Student: A lone tyrosine sits beside a hydrophobic patch ringed by acidic side chains. That is the site on our target, a DUF7344 domain-containing protein from Halomarina.

Target sequence: MSSQIAASSVFAESSTPSSELVGRVLSDARRRALLRVLDGRTHVLELDRVAELVVAEELDGDWSRFDEERFDCVLVSLYREHLPLLDEAGFVDLDRTENGVFVHPDADLLDRVL

Starting minibinder, 69 residues: DERVRRLRAIAIRIIAENPDFPALLRYSDSEFRRLIKRFAREYGIRFSEEEIEILIVLMRRAIRRPARQ

Backbone model:
Amino acid sequence: MSSQIAASSVFAESSTPSSELVGRVLSDARRRALLRVLDGRTHVLELDRVAELVVAEELDGDWSRFDEERFDCVLVSLYREHLPLLDEAGFVDLDRTENGVFVHPDADLLDRVL
Amino acid sequence: DERVRRLRAIAIRIIAENPDFPALLRYSDSEFRRLIKRFAREYGIRFSEEEIEILIVLMRRAIRRPARQ
């Protein structure tokens, strides 16, 4: 799904520097899927569970197309790139602990953007 | 991604070579780091800090595959 019209509306409605970071978050299809799966969630999620939700979203529920190698690529991309950007923008708190990586969605901000 | 594929293969191999396989489910990041560094030393490999972090993520996933549930 293209967010081009939505991004243009955000630019037109906002003159603040923070809208640029939001626009960057929205510019990637995987980040948009990530925002959709986090929307409405108020509890902490483990990285693996977030990856499961994103893969399910991208497969549109058709698990017959599931591939463990592709899953691991999604998992690594979330860890390296997408979740850090969402954390920078305030959509999540990304918590790297001795027992795993955990994601705490900011339900208020997600609700305002989505 | 060829880098992710390489690191994935290494993560699987480290798990396969560890006799404490059931105990791995309870490992901390520090314990995984010790396994990774031991492997690196044994095989003469150097991993960057980022590669070690990615390996830990991949090892945790591999241990907890849905087929084990």

How do they meet?

Tutor: Every structure and binding outcome here is computed, not measured. The binder's fourth helix lays Ile54, Val57 and Leu58 across a surface that includes target Leu47, Leu75, Val76 and that tyrosine, Tyr79. Its first helix faces target Glu69 and Asp72, while binder residues 28 to 30 meet target Glu98.

Student: Explain what D29N/R60S/R61Q does to binding.

Tutor: It greatly impairs predicted binding. Originally, binder Asp29 and Arg60 hydrogen-bond to the backbone of target Glu98, and binder Arg61 pairs with target Glu52 and Glu68. The variant has no reliable placement. Removing two positive charges may hurt at so acidic a site, but no swap is isolated.

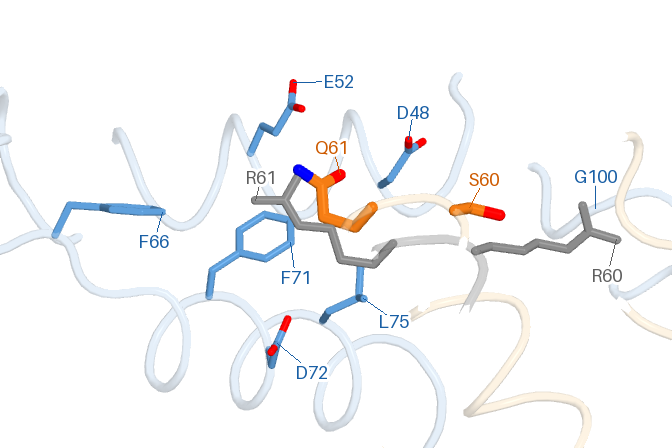
R61Q and R60S are shown near target Glu52, Phe71 and Gly100, with old side chains gray, new ones orange and target residues blue. Throughout, dashed lines are the polar contacts of just the one model drawn; the discussion ignores those that don't recur across predictions.

Student: Should E53M/V57Y be avoided?

Tutor: Yes, modelled binding drops steeply. On the fourth helix, Glu53 hydrogen-bonds to target Tyr79, and Val57 nestles against target Leu47, Leu75 and Tyr79. The new contacts are uncertain, but methionine is a poor hydrogen-bond partner, and tyrosine may be too bulky for valine's place.

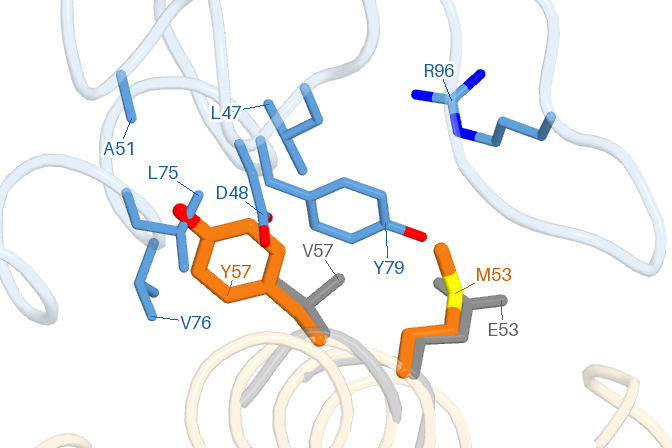
V57Y and E53M are overlaid on the earlier pose beside target Leu47, Leu75 and Tyr79.

Student: Describe the change in predicted affinity from E50Q/R61M.

Tutor: It falls sharply, and no convincing complex emerges. Both swaps neutralize fourth-helix residues that form salt bridges, Glu50 with target Arg80 and Arg61 with target Glu52 and Glu68. That doesn't establish that either charge is essential.

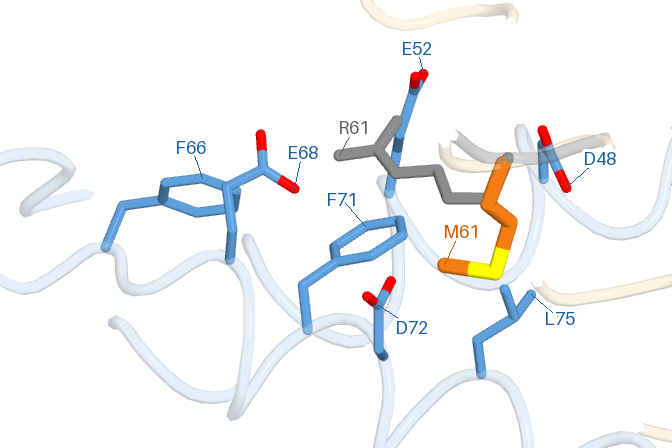
R61M is overlaid on the earlier pose near target Glu52, Glu68 and Phe71.

Student: Would S30T/E53R/L58Y make a stronger or weaker candidate?

Tutor: Much weaker, the prediction suggests, with no dependable pose. Binder Ser30 normally hydrogen-bonds to target Glu98, and binder Glu53 to target Tyr79, while Leu58 rests against the target's Asp72 and Val76. All three replacements are larger, so crowding is one possibility.

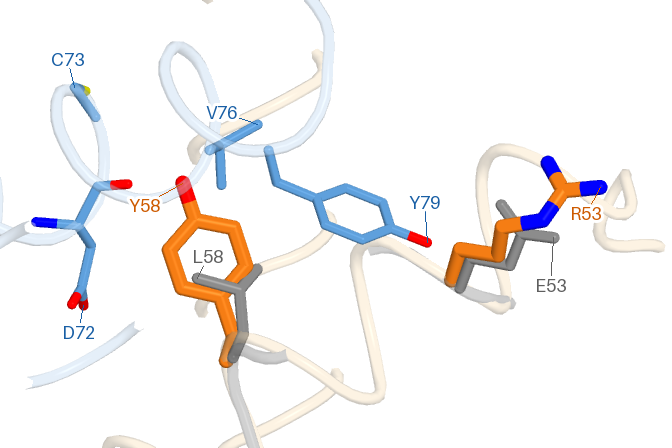
L58Y and E53R are laid onto the earlier pose by target Asp72, Val76 and Tyr79.

Student: Is E50Q/L58K likely to strengthen binding?

Tutor: No, it is predicted to weaken it greatly. Glutamine gives up the charge facing target Arg80, and lysine puts a charge where leucine covers target Val76. Burying that charge could be costly, though the variant's geometry is unresolved.

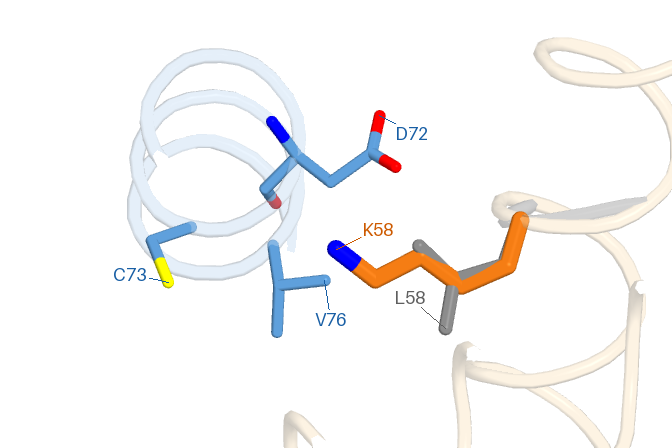
L58K is laid onto the earlier pose by target Asp72, Cys73 and Val76.

Student: How would binding shift with R8E/E50L/L58I?

Tutor: It would be expected to weaken severely. On the binder's first helix, Arg8 pairs with target Asp72, which would probably repel glutamate. Leucine at 50 cannot form the salt bridge to target Arg80, and isoleucine changes the shape offered to target Val76. There is no trustworthy pose to check these ideas against.

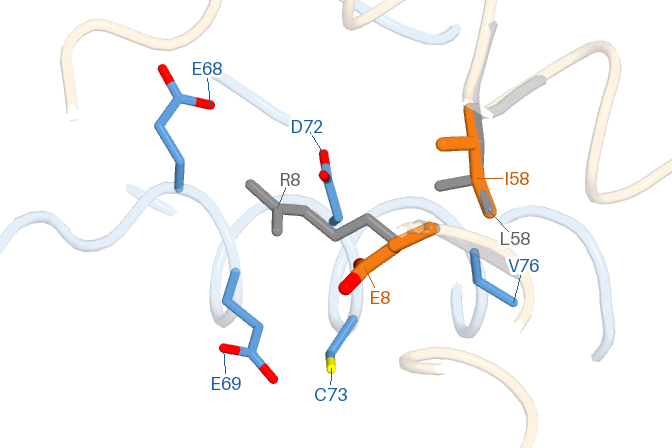
R8E and L58I are superimposed on the earlier pose near target Glu69, Asp72 and Val76.

Student: What does D1L/L58M do to binding?

Tutor: It badly impairs computed binding and leaves the placement uncertain. The binder's terminal Asp1 only grazes target Cys73, so suspicion falls on Leu58. Methionine is also hydrophobic, hinting that shape matters against target Val76, although D1L could contribute.

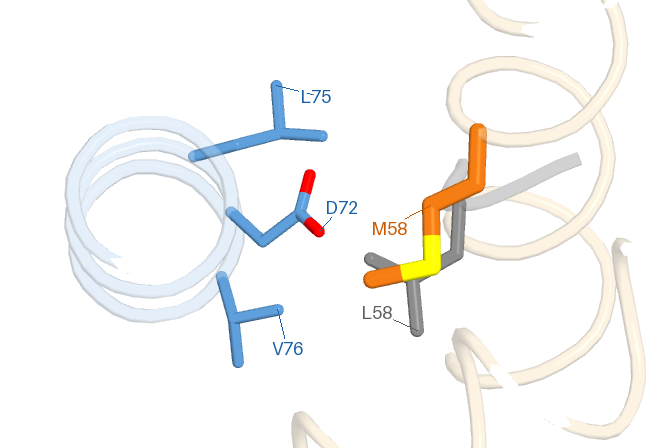
L58M is shown beside target Asp72, Leu75 and Val76.

Student: Should S30H/E53F be avoided?

Tutor: Yes, predicted binding drops a long way. Ser30, early in the binder's third helix, holds target Glu98 through both backbone and side chain, and histidine may not fit there. Phenylalanine cannot reproduce Glu53's hydrogen bond to target Tyr79. Neither ring can be placed with confidence.

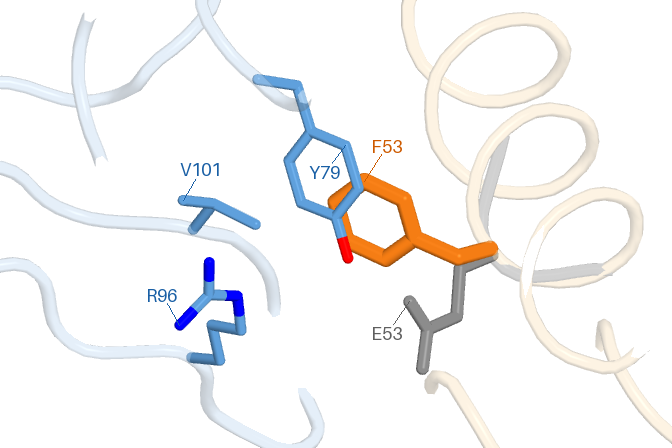
E53F is superimposed on the earlier pose near target Tyr79, Arg96 and Val101.

Student: How does predicted affinity change with E50D/R61A?

Tutor: It rises, and this replaces the starting sequence as the best design so far. Binder Asp50 keeps the salt bridge to target Arg80. Ala61 surrenders arginine's bridges to target Glu52 and Glu68 and only brushes target Asp48, Phe71 and Leu75, but binder Arg8 picks up target Glu68. So Arg61 is dispensable here. Perhaps a small residue lets the helix settle better than glutamine or methionine would, though the two swaps share the credit.

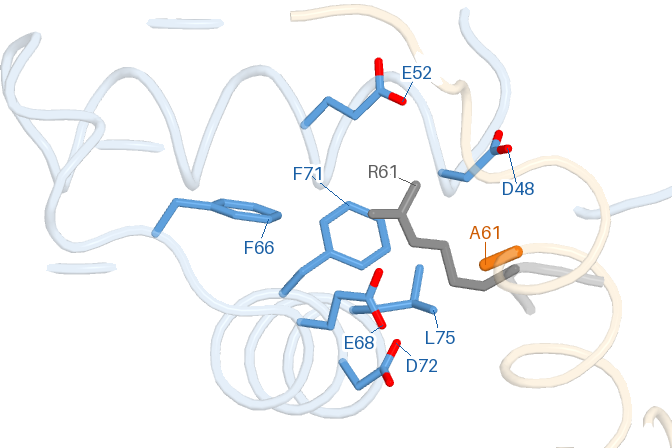
R61A is shown among target Glu52, Glu68, Phe71 and Leu75.

Student: Would adding R5Y/R8Y/D50N to that design make it stronger or weaker?

Tutor: Far weaker, by prediction, with no settled pose. The swaps remove the charges through which binder Arg5 holds target Glu69, Arg8 holds target Glu68 and Asp72, and Asp50 holds target Arg80. The neutral replacements apparently cannot compensate.

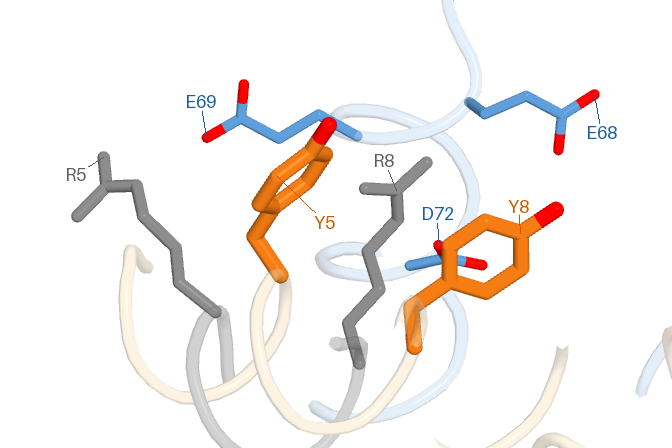
R8Y and R5Y are shown facing target Glu68, Glu69 and Asp72.

Student: Is R60E/R65H likely to strengthen binding?

Tutor: No, modelled binding is much weaker. Binder Arg60 hydrogen-bonds to the target's Glu98 backbone and lies along its Asn99 and Gly100. Arg65, in the binder's tail, pairs with target Glu68 and Asp72. The new arrangement is unclear, but an acid and a mostly neutral histidine seem poor partners for those acidic patches.

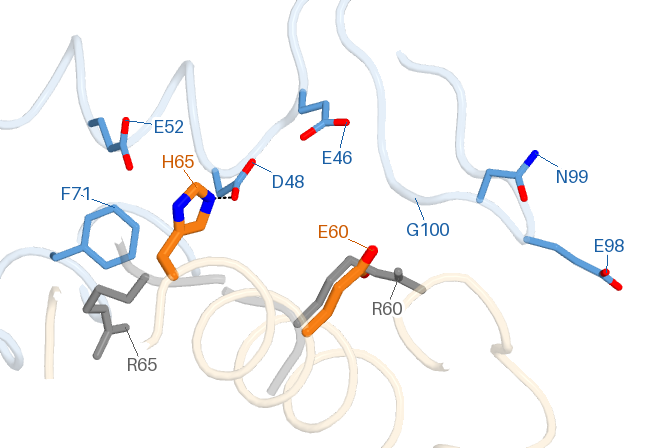
R60E and R65H are shown with target Glu46, Phe71 and Glu98.

Student: How would binding shift if the binder took on R3P/R64K/R65I?

Tutor: It would weaken greatly in the prediction. Binder Lys64 keeps the bridge to target Glu46 and adds target Asp48. Ile65 still touches target Phe71 but loses the bridges to target Glu68 and Asp72, and binder Arg8 slips off target Glu69. Position 3 has no steady contact before or after, though proline might disturb the first helix.

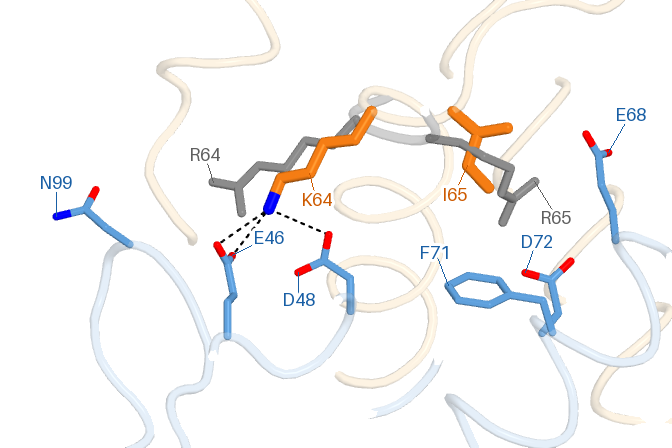
R65I and R64K are shown near target Glu46, Asp48, Glu68 and Phe71.

Student: Explain what A16G/I54T does.

Tutor: It leaves predicted binding about unchanged, so neither swap is kept. Binder position 16 makes no lasting target contact. Thr54 retains isoleucine's contact with target Val76 and hydrogen-bonds to target Arg80, against which binder Asp50 now also rests. That polar bond may offset the smaller hydrophobic surface.

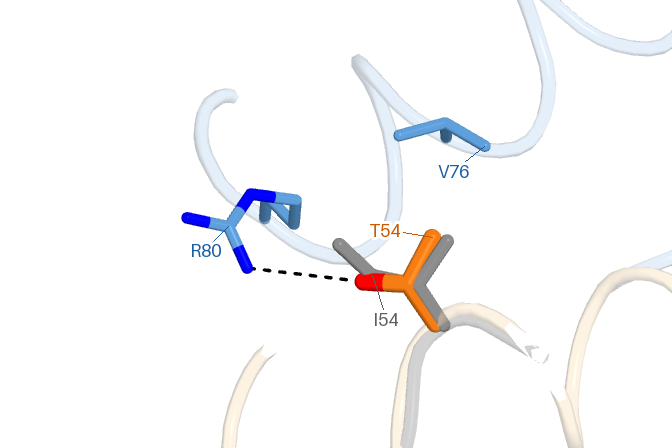
I54T is shown beside target Val76 and Arg80.

Student: Should R8G/E53D/L58E be avoided?

Tutor: Yes, computed binding drops heavily, without a credible pose. Glycine removes the bridges to target Glu68 and Asp72 and may loosen the first helix. Aspartate may fall short of target Tyr79, and glutamate at 58 brings a like charge toward target Asp72.

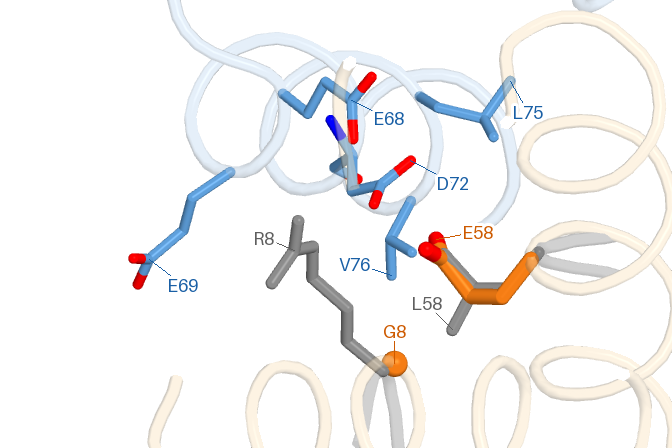
R8G and L58E are overlaid on the earlier pose near target Glu68, Asp72 and Val76.

Student: Describe the change in predicted affinity from E53K/R60M.

Tutor: It falls steeply. Binder Lys53 still leans on target Tyr79, and Met60 on target Gly100, but the hydrogen bonds from both positions are gone. Binder Asp29 also sits close to the like charge of target Glu98. Simple contact seems a poor substitute for those bonds.

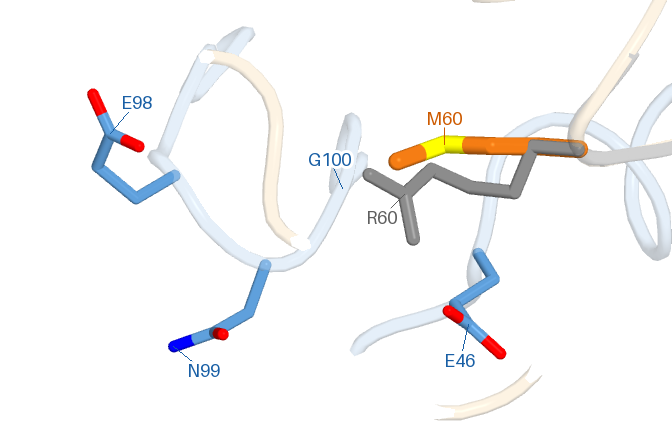
R60M is shown beside target Glu98, Asn99 and Gly100.

Student: Would A40G/I54T/R64K be a stronger or weaker candidate?

Tutor: Neither; it is modelled as roughly equivalent and isn't carried forward. Position 40, in the binder's third helix, has no stable target contact. Thr54 again hydrogen-bonds to target Arg80, and Lys64 again reaches target Glu46 and Asp48. This suggests that R3P or R65I drives the loss in the earlier trial containing R64K.

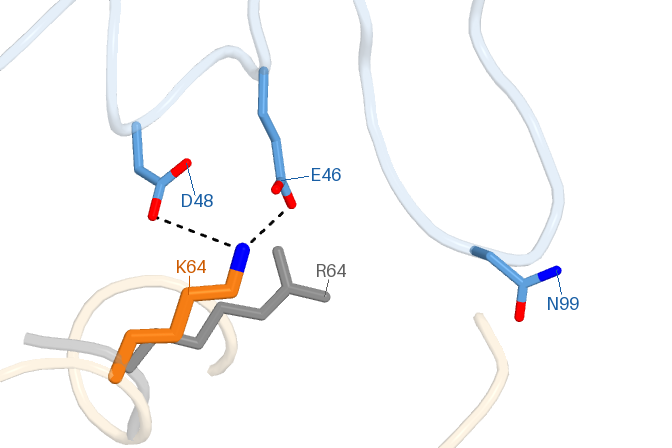
R64K is shown near target Glu46, Asp48 and Asn99.

Student: Is S28T/L58A/R60I likely to strengthen binding?

Tutor: No, it is predicted to weaken it severely, and the binder's placement becomes doubtful. Ser28, in a binder loop, normally rests on target Glu98. Alanine at 58 probably covers less of target Val76 than leucine does, and isoleucine's side chain cannot supply Arg60's hydrogen bond to the target's Glu98 backbone.

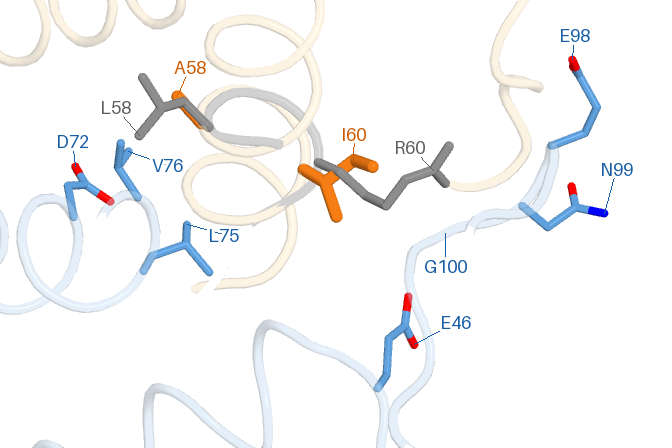
R60I and L58A are laid onto the earlier pose near target Asp72, Val76, Glu98 and Gly100.

Student: How would binding shift with R3F/R8S/E53Q?

Tutor: It would be expected to strengthen, and this becomes the best design so far. Binder Phe3 lies against target Arg80, where the starting arginine brings a like charge. Ser8 trades two salt bridges for a hydrogen bond to target Asp72, and Gln53 preserves both the hydrogen bond and the packing with target Tyr79. Binder Val4, Ile54 and Ala61 gain contacts with target Asp72, Tyr79 and Phe71, respectively. The fit looks closer, though no single swap can claim the gain.

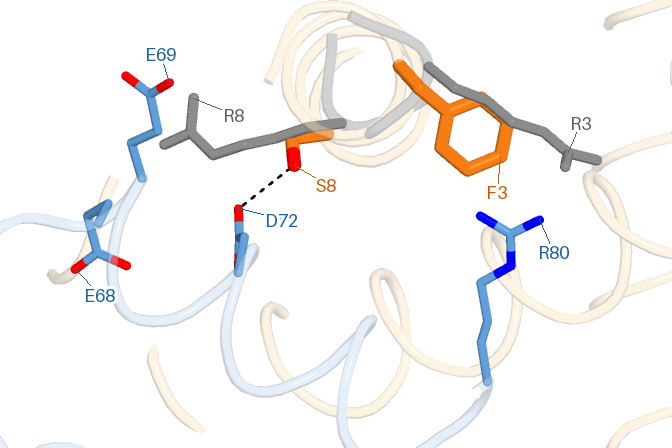
R8S and R3F are shown near target Glu68, Asp72 and Arg80.

Student: Explain what D1E/R60H does to that design's binding.

Tutor: It impairs predicted binding, so neither swap is kept. Binder Glu1, like the aspartate it replaces, hardly reaches the target. His60 loses the hydrogen bond to the target's Glu98 backbone and only skims the surface nearby. Binder Gln53 also loses its hydrogen bond to target Tyr79, and binder Arg64 its bridge to target Glu46, suggesting that Arg60 helps seat the whole helix.

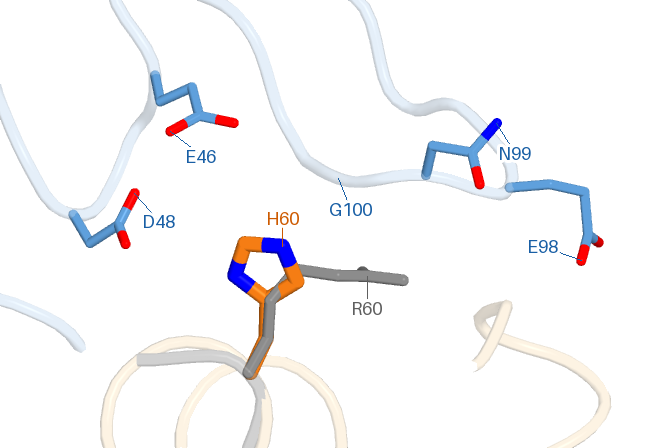
R60H is shown beside target Glu46, Glu98, Asn99 and Gly100.

Student: Which design is best overall?

Tutor: The one carrying R3F/R8S/E50D/E53Q/R61A. It is predicted to bind far better than the starting design, with a confidently modelled interface.

Final sequence: DEFVRRLSAIAIRIIAENPDFPALLRYSDSEFRRLIKRFAREYGIRFSEDEIQILIVLMRAAIRRPARQ

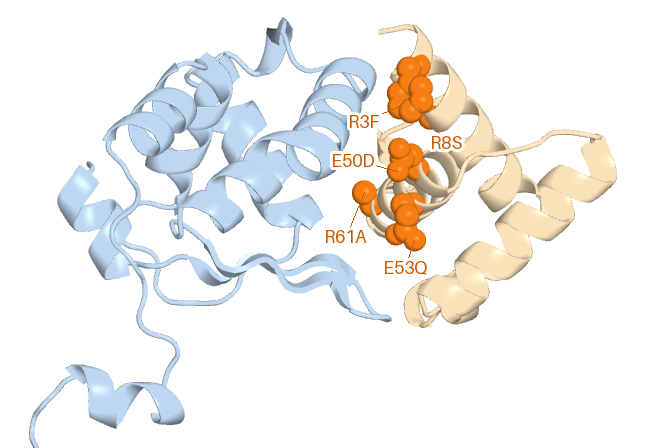
The whole final complex is shown with the target pale blue, the binder pale orange and the side chains that differ from the start as orange spheres.

Student: What does this target want from a binder?

Tutor: The predictions favor a helix that fits Ile54, Val57 and Leu58 over target Leu75, Val76 and Tyr79, with a small Ala61 against target Phe71. Threonine is tolerated at 54. Around that core, they favor hydrogen bonds: glutamine or glutamate at 53 for target Tyr79, and binder Asp29, Ser30 and Arg60 for target Glu98.

At the edges, they favor binder Arg5 facing target Glu69, arginine or lysine at 64 facing target Glu46, and a tail arginine near target Glu68. Binder Phe3 suits target Arg80, and serine or arginine at 8 suits target Asp72.

They argue against replacing binder Leu58 or Arg60, losing the hydrogen bond from 53, or removing the charge at 50 or 65. Every trial that does so lowers predicted binding, although each includes other swaps too.